# Design review of a minibinder against a SnoaL-like protein

The target was a SnoaL-like domain-containing protein from Alphaproteobacteria, and the sequence used may represent a single domain.

Target sequence: MLDDVIARYIQSYNARDIDGMLDCVTDDVVFENISNAGGSMRLDGKDMMRQVAELSGNAFSYRRQRLINVVSGAGKAAAEIEFEGKAAVDLPNGIKAGETVKVRGASFFEFRGNLLCRIADYS

Starting minibinder, 90 residues: MSREVLEDLAESFRDFPDDYPETLQLYGELLVKYGEAGVRALRAVRKRLRRLGIKLDIRLARRATFALMEEYGGDPTDAQVDAAIRRFRR

Computed backbone of the complex, before any changes:
Amino acid sequence: MLDDVIARYIQSYNARDIDGMLDCVTDDVVFENISNAGGSMRLDGKDMMRQVAELSGNAFSYRRQRLINVVSGAGKAAAEIEFEGKAAVDLPNGIKAGETVKVRGASFFEFRGNLLCRIADYS
Amino acid sequence: MSREVLEDLAESFRDFPDDYPETLQLYGELLVKYGEAGVRALRAVRKRLRRLGIKLDIRLARRATFALMEEYGGDPTDAQVDAAIRRFRR
Repeated sequence: MLDDVIARYIQSYNARDIDGMLDCVTDDVVFENISNAGGSMRLDGKDMMRQVAELSGNAFSYRRQRLINVVSGAGKAAAEIEFEGKAAVDLPNGIKAGETVKVRGASFFEFRGNLLCRIADYS
Repeated sequence: MSREVLEDLAESFRDFPDDYPETLQLYGELLVKYGEAGVRALRAVRKRLRRLGIKLDIRLARRATFALMEEYGGDPTDAQVDAAIRRFRR
């Protein structure tokens, strides 16, 4: 089931298991983070995803994504996601190290076979 | 990841306060292509921009840093940094 690979991806993220996250994606995966409040990024391929996952993961002493809803079909899916994290360093928008942030967002996924070939996080 | 890189990233979040995703992407690209030497070059560019009183613009810093790494391979001198900043500042 396509929902199974999304659940494994989120479970791996929560476990800080970057190899597990990358096992869920194609070699040519595209990851995007699009923020209505500030900017976007695009990561092409597993090497870029790995490096940014390490950077962003170390910016939080604790972090978790909670999968709220998933709608899937036609090789695509959309999910409602809740992020909670405790900053390990000062972050933008006045967030200080030690503060907890909670953000509600959405993620869009595209599949090739049983793997994710596109992940787009909106918040 | 070294503690110095994480601390340097936190400084860049302050230097580029409106560009959080772009800052993460820049660090990822520098680390993949050049390792920590790329991060050190970006730090050198940021320090010179602050010292010269030039607005810290992430696009200027990016262009200067990549040019420095391509031309000199790492740990640029102050003169090399100044020249790169002048080249891309317009």

The target's site comprised a helical stretch from D47 to A59, strand residues around N33 and M41, and a loop from V89 to N93. The binder faced it mainly with its first two helices. All structures and binding outcomes described here came from computation, not measurement. Each variant was made from the best design at that point, called the parent, and changes were carried forward only where stated.

## Along the target's helix and neighbouring strand

The change V5->F enlarged a residue in binder helix 1 that grazed target L55. Predicted affinity was much lower, and no reliable binding pose emerged. The ring may have been too bulky for this spot.

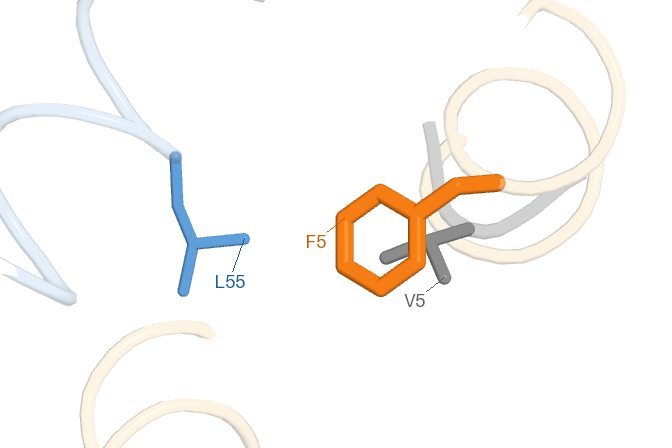
Binder V5->F beside target L55, with the old side chain gray, the new one orange and the target blue. Each close-up shows one of several predicted models, with close polar atoms joined by dashes; the text goes by what most predictions agree on, which may be fewer bonds.

In binder helix 2, L24->S replaced a leucine lying lightly against target M41, V52, L55 and S56. The variant came out far behind in the prediction and could not be placed with confidence. Serine probably left this largely hydrophobic patch poorly covered.

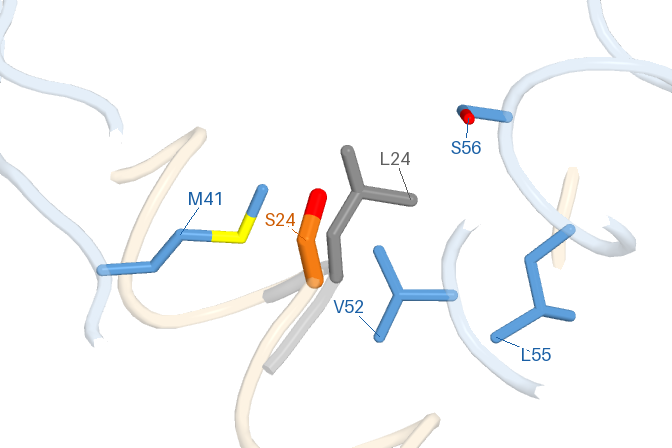
Binder L24->S, laid onto the parent's pose, with target M41, V52, L55 and S56.

E22->D shortened an acidic binder residue that just reached target S40. The change was predicted to be tolerated, without gain. Aspartate kept the charge and the marginal contact, suggesting that length mattered little here.

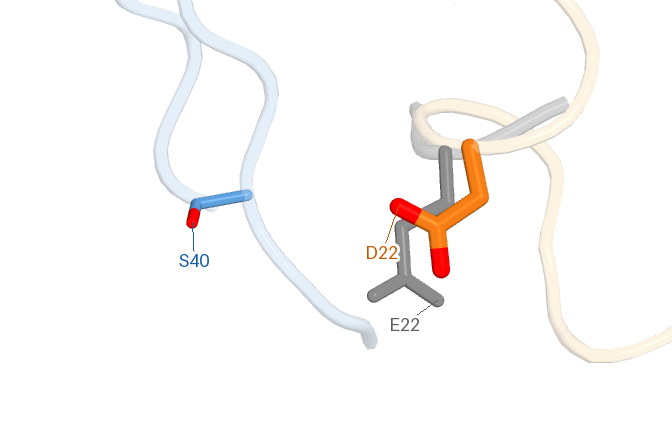
Binder E22->D near target S40.

Binder L31 rested against target Q51 and L55, and L31->E made it acidic. This was predicted to be severely damaging. The pose became uncertain, plausibly because a carboxylate is costly to shield from water beside a leucine.

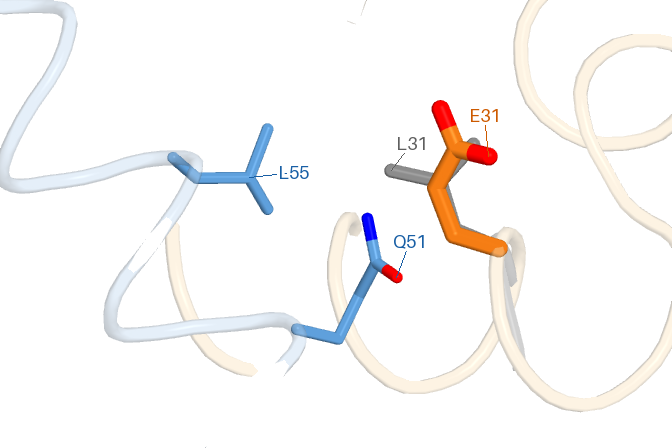
Binder L31->E with target Q51 and L55.

G28->M added a side chain where binder helix 2 skimmed target M48, Q51, V52 and L55. Predicted affinity was far lower, with no dependable pose. Glycine probably allowed a close approach between the helices that methionine obstructed.

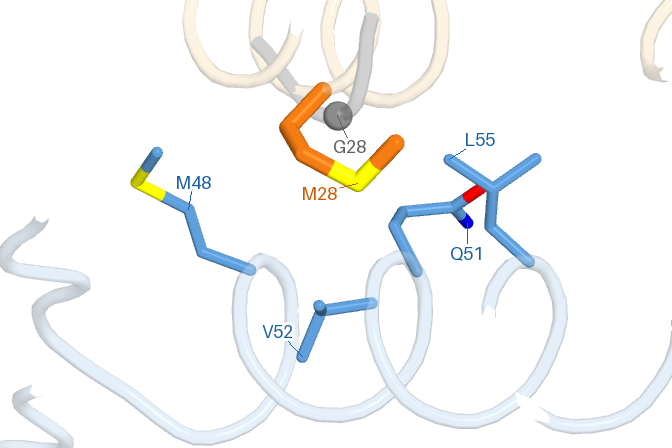
Binder G28->M facing target M48, Q51, V52 and L55.

L31->K put a positive charge in place of the binder leucine against target Q51 and L55. It came out behind in the prediction. Lysine kept both contacts, and binder L24 settled onto target M41. Its long aliphatic stem may have imitated leucine better than glutamate did, while its charge still carried a cost.

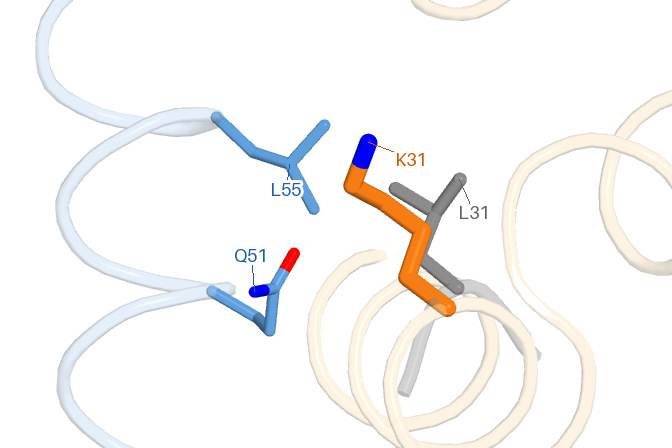
Binder L31->K alongside target Q51 and L55.

At the binder's N-terminus, M1->L replaced a methionine lying on target L55 and N58. Predicted affinity was much lower, and no convincing complex formed. Both residues are hydrophobic, so methionine's reach or flexibility may have mattered.

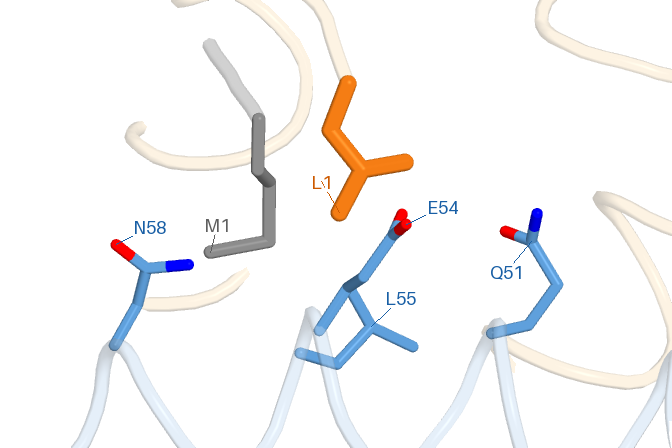
Binder M1->L with target Q51, E54, L55 and N58.

## Across the target's helix and loop

L6->I moved the branch point of a binder helix 1 residue that touched target N58 and V89. The change was predicted to be advantageous and was carried forward. I6 retained only target N58, which binder M1 no longer contacted. These losses did not explain the improvement.

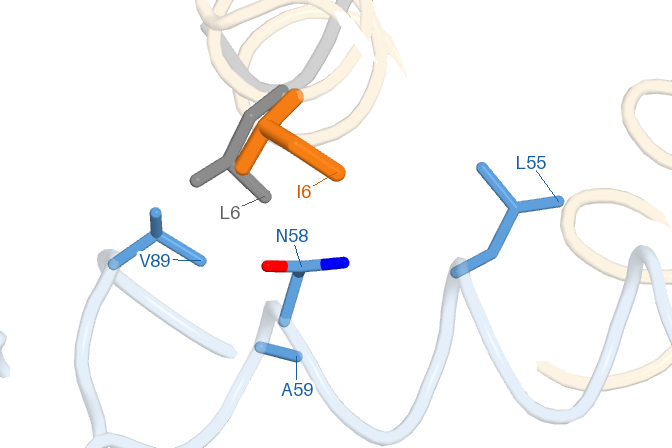
Binder L6->I among target L55, N58, A59 and V89.

L31->Y placed an aromatic ring where the binder's leucine met target Q51 and L55. The variant fell far behind its parent in the prediction and lacked a reliable pose. Together with the charged replacements, this suggested a position sensitive to bulk as well as polarity.

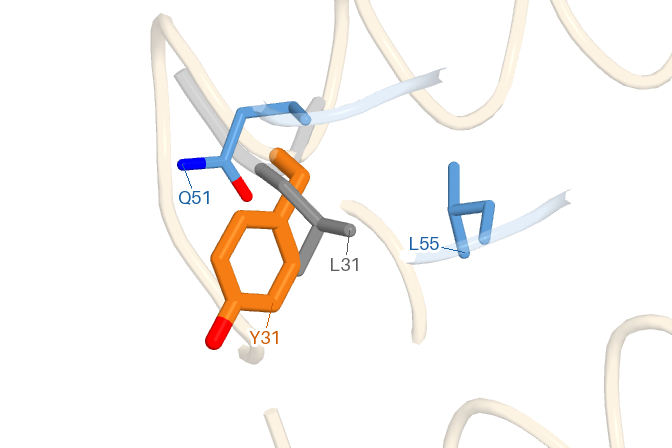
Binder L31->Y next to target Q51 and L55.

A10->Q lengthened a binder residue seated against target V89. Predicted affinity was lower. Glutamine still touched that valine, but binder Y27 lost its packing against target L55. The larger, polar side chain may have nudged the binder out of position.

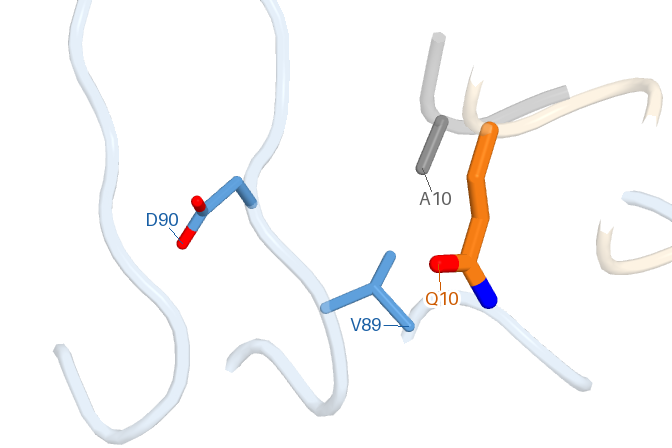
Binder A10->Q beside target V89 and D90.

Y27->L and V32->Y were made together in binder helix 2, where Y27 met target L55 and V32 met target D47, M48 and Q51. The pair was predicted to be highly damaging and left the pose unresolved. Losing one ring, crowding in another, or both could have been responsible.

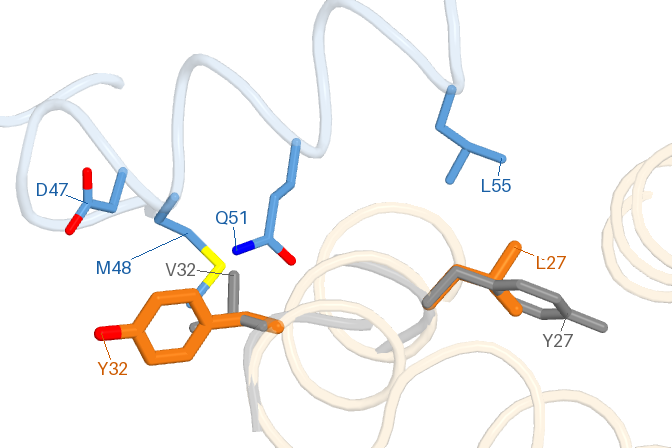
Binder Y27->L and V32->Y with target D47, M48, Q51 and L55.

Y20->E exchanged a binder ring resting on target P92 for an acid. Predicted affinity was far lower. Glutamate still reached the proline, while binder Y27 lost its hold on target L55. Aromatic faces pack well against proline, and glutamate was probably a poor substitute.

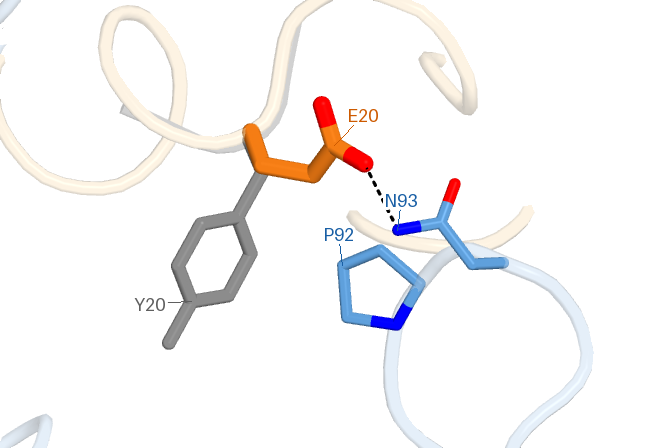
Binder Y20->E at target P92 and N93.

L9->F and L31->M together changed binder leucines that both touched target L55, the latter also touching target Q51. The variant came out ahead in the prediction and became the parent. F9 stayed on target L55, while M31 kept only target Q51. Binder M1 gained packing against target Q51, and binder L24 against target M41 and V52. Binder P21 and Y27 lost theirs against target M41 and L55, respectively. The hydrophobic face may have settled into a better fit, though neither change could be credited alone.

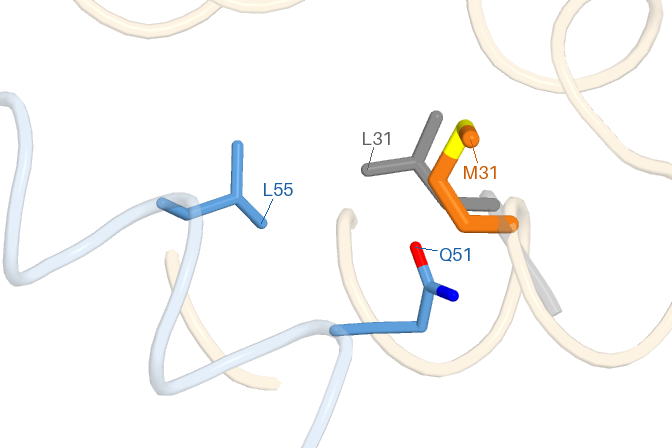
Binder L31->M with target Q51 and L55.

## The target's strands and the surfaces around them

Near the start of binder helix 2, P21->N replaced a proline that lay against target G39. Predicted affinity was higher, and the change was kept. Asparagine hydrogen-bonded to target N33 and packed against it, S40 and M41, while binder P17 gained a backbone-to-backbone hydrogen bond with target N93. The amide probably suited this partly polar surface, and removing proline may also have freed the neighbouring backbone.

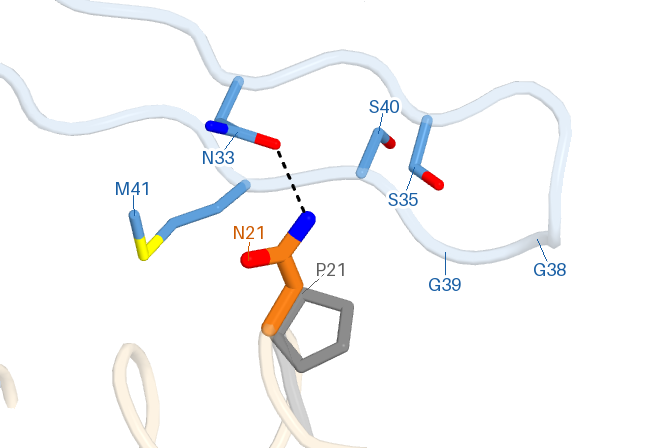
Binder P21->N with target N33, S35, G39, S40 and M41.

V32->M extended the binder residue that sat against target D47, M48 and Q51. It was predicted to be damaging. Methionine touched the same residues, so the contacts offered no explanation, although a flexible chain may cost more to hold still than compact valine.

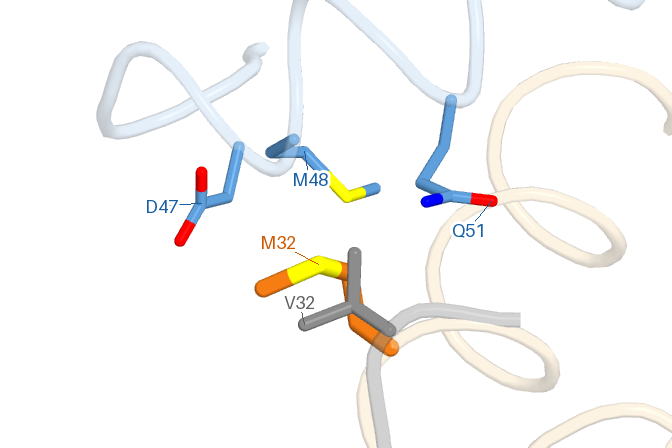
Binder V32->M facing target D47, M48 and Q51.

Q25->K altered a binder glutamine that lay on target M41 and hydrogen-bonded to the backbone of target R42. It came out about level with the parent in the prediction. Lysine preserved both interactions, probably because it also offers a donor on a flexible stem. Binder P17 lost its bond to target N93, and binder N21 its packing against target S40, at no evident net cost.

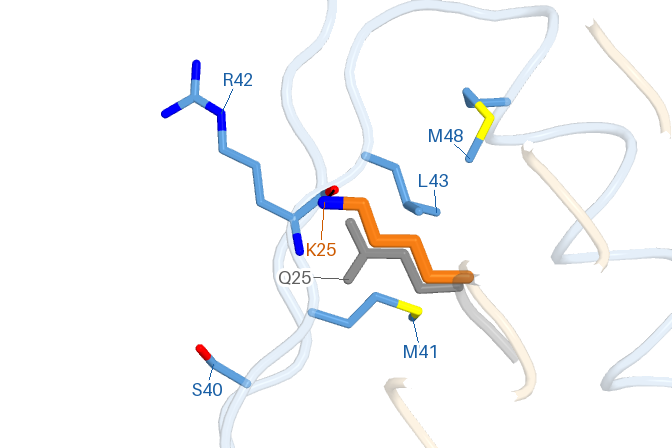
Binder Q25->K near target S40, M41, R42, L43 and M48.

M1->G and L24->M were combined. Binder M1 had covered target Q51, E54 and L55, and binder L24 had covered target M41, V52, L55 and S56. Predicted affinity was much lower. G1 made no lasting contact, M24 kept all its partners except target L55, and the bond between binder P17 and target N93 disappeared. Uncovering target L55 was a plausible cause, but the changes were not tested separately.

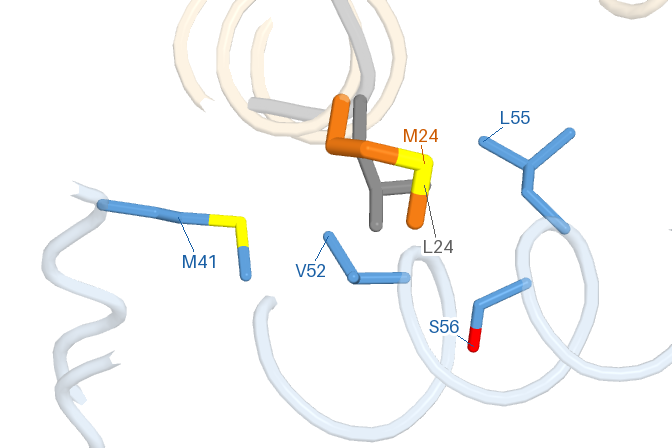
Binder L24->M among target M41, V52, L55 and S56.

D18->K reversed a charge in the binder loop that brushed target P92 and N93. Predicted affinity was essentially unchanged. Lysine stayed just as peripheral, suggesting little preference for either charge.

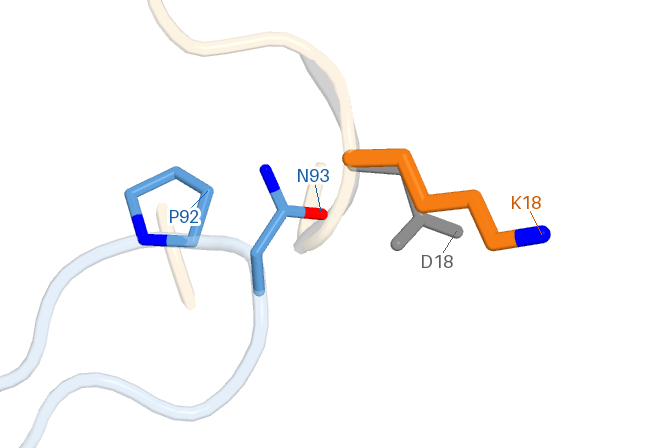
Binder D18->K beside target P92 and N93.

Q25->F put a ring in place of the binder glutamine that touched target M41 and bonded to the target's R42 backbone. The variant came out behind in the prediction. Phenylalanine spread over target F31, N33, M41, R42 and L43 but could not form the hydrogen bond. Binder E22 gained packing against target M41, whereas binder N21 and L24 lost it, and N21 also lost target S40. The missing bond and disturbed neighbours probably outweighed the broader contact.

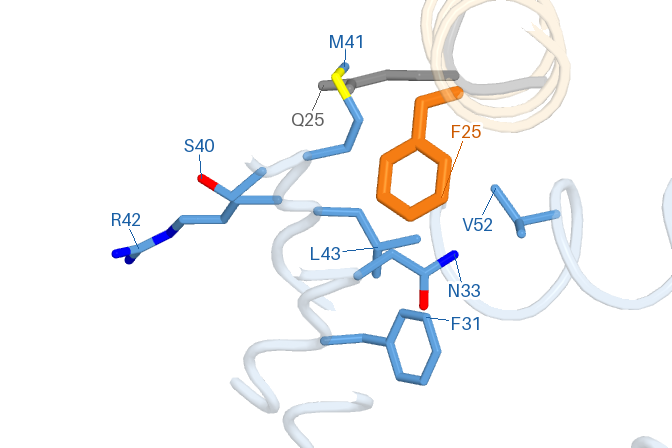
Binder Q25->F with target F31, N33, M41, R42 and L43.

## The interface as a whole

The best design carried L6->I, L9->F, P21->N and L31->M. It came out far ahead of the starting design in the prediction, with a confidently modelled interface.

Final sequence: MSREVIEDFAESFRDFPDDYNETLQLYGELMVKYGEAGVRALRAVRKRLRRLGIKLDIRLARRATFALMEEYGGDPTDAQVDAAIRRFRR

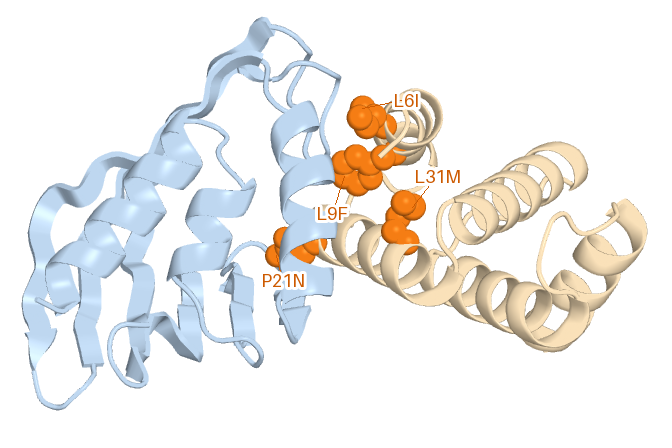
The final complex, with the target pale blue, the binder pale orange and side chains that differ from the start as orange spheres.

Against the target's helix, the predictions favored close-fitting hydrophobic cover, especially over L55. On the binder, that meant methionine at position 1, isoleucine at 6, leucine at 24, glycine at 28 and compact valine at 32, with F9 and M31 supported only as a pair. At the target's loop, they favored small binder A10 against V89 and aromatic binder Y20 against P92. Binder F13 also lay on this loop but was never varied. At the strands, they favored hydrogen-bonding side chains: asparagine at binder position 21, and glutamine or lysine at 25.

The predictions argued against added bulk at binder positions 5, 10, 28 and 32, a charge or tyrosine at 31, shorter side chains at 1 and 24, an acid at 20, and trading the hydrogen bond at 25 for wider hydrophobic contact.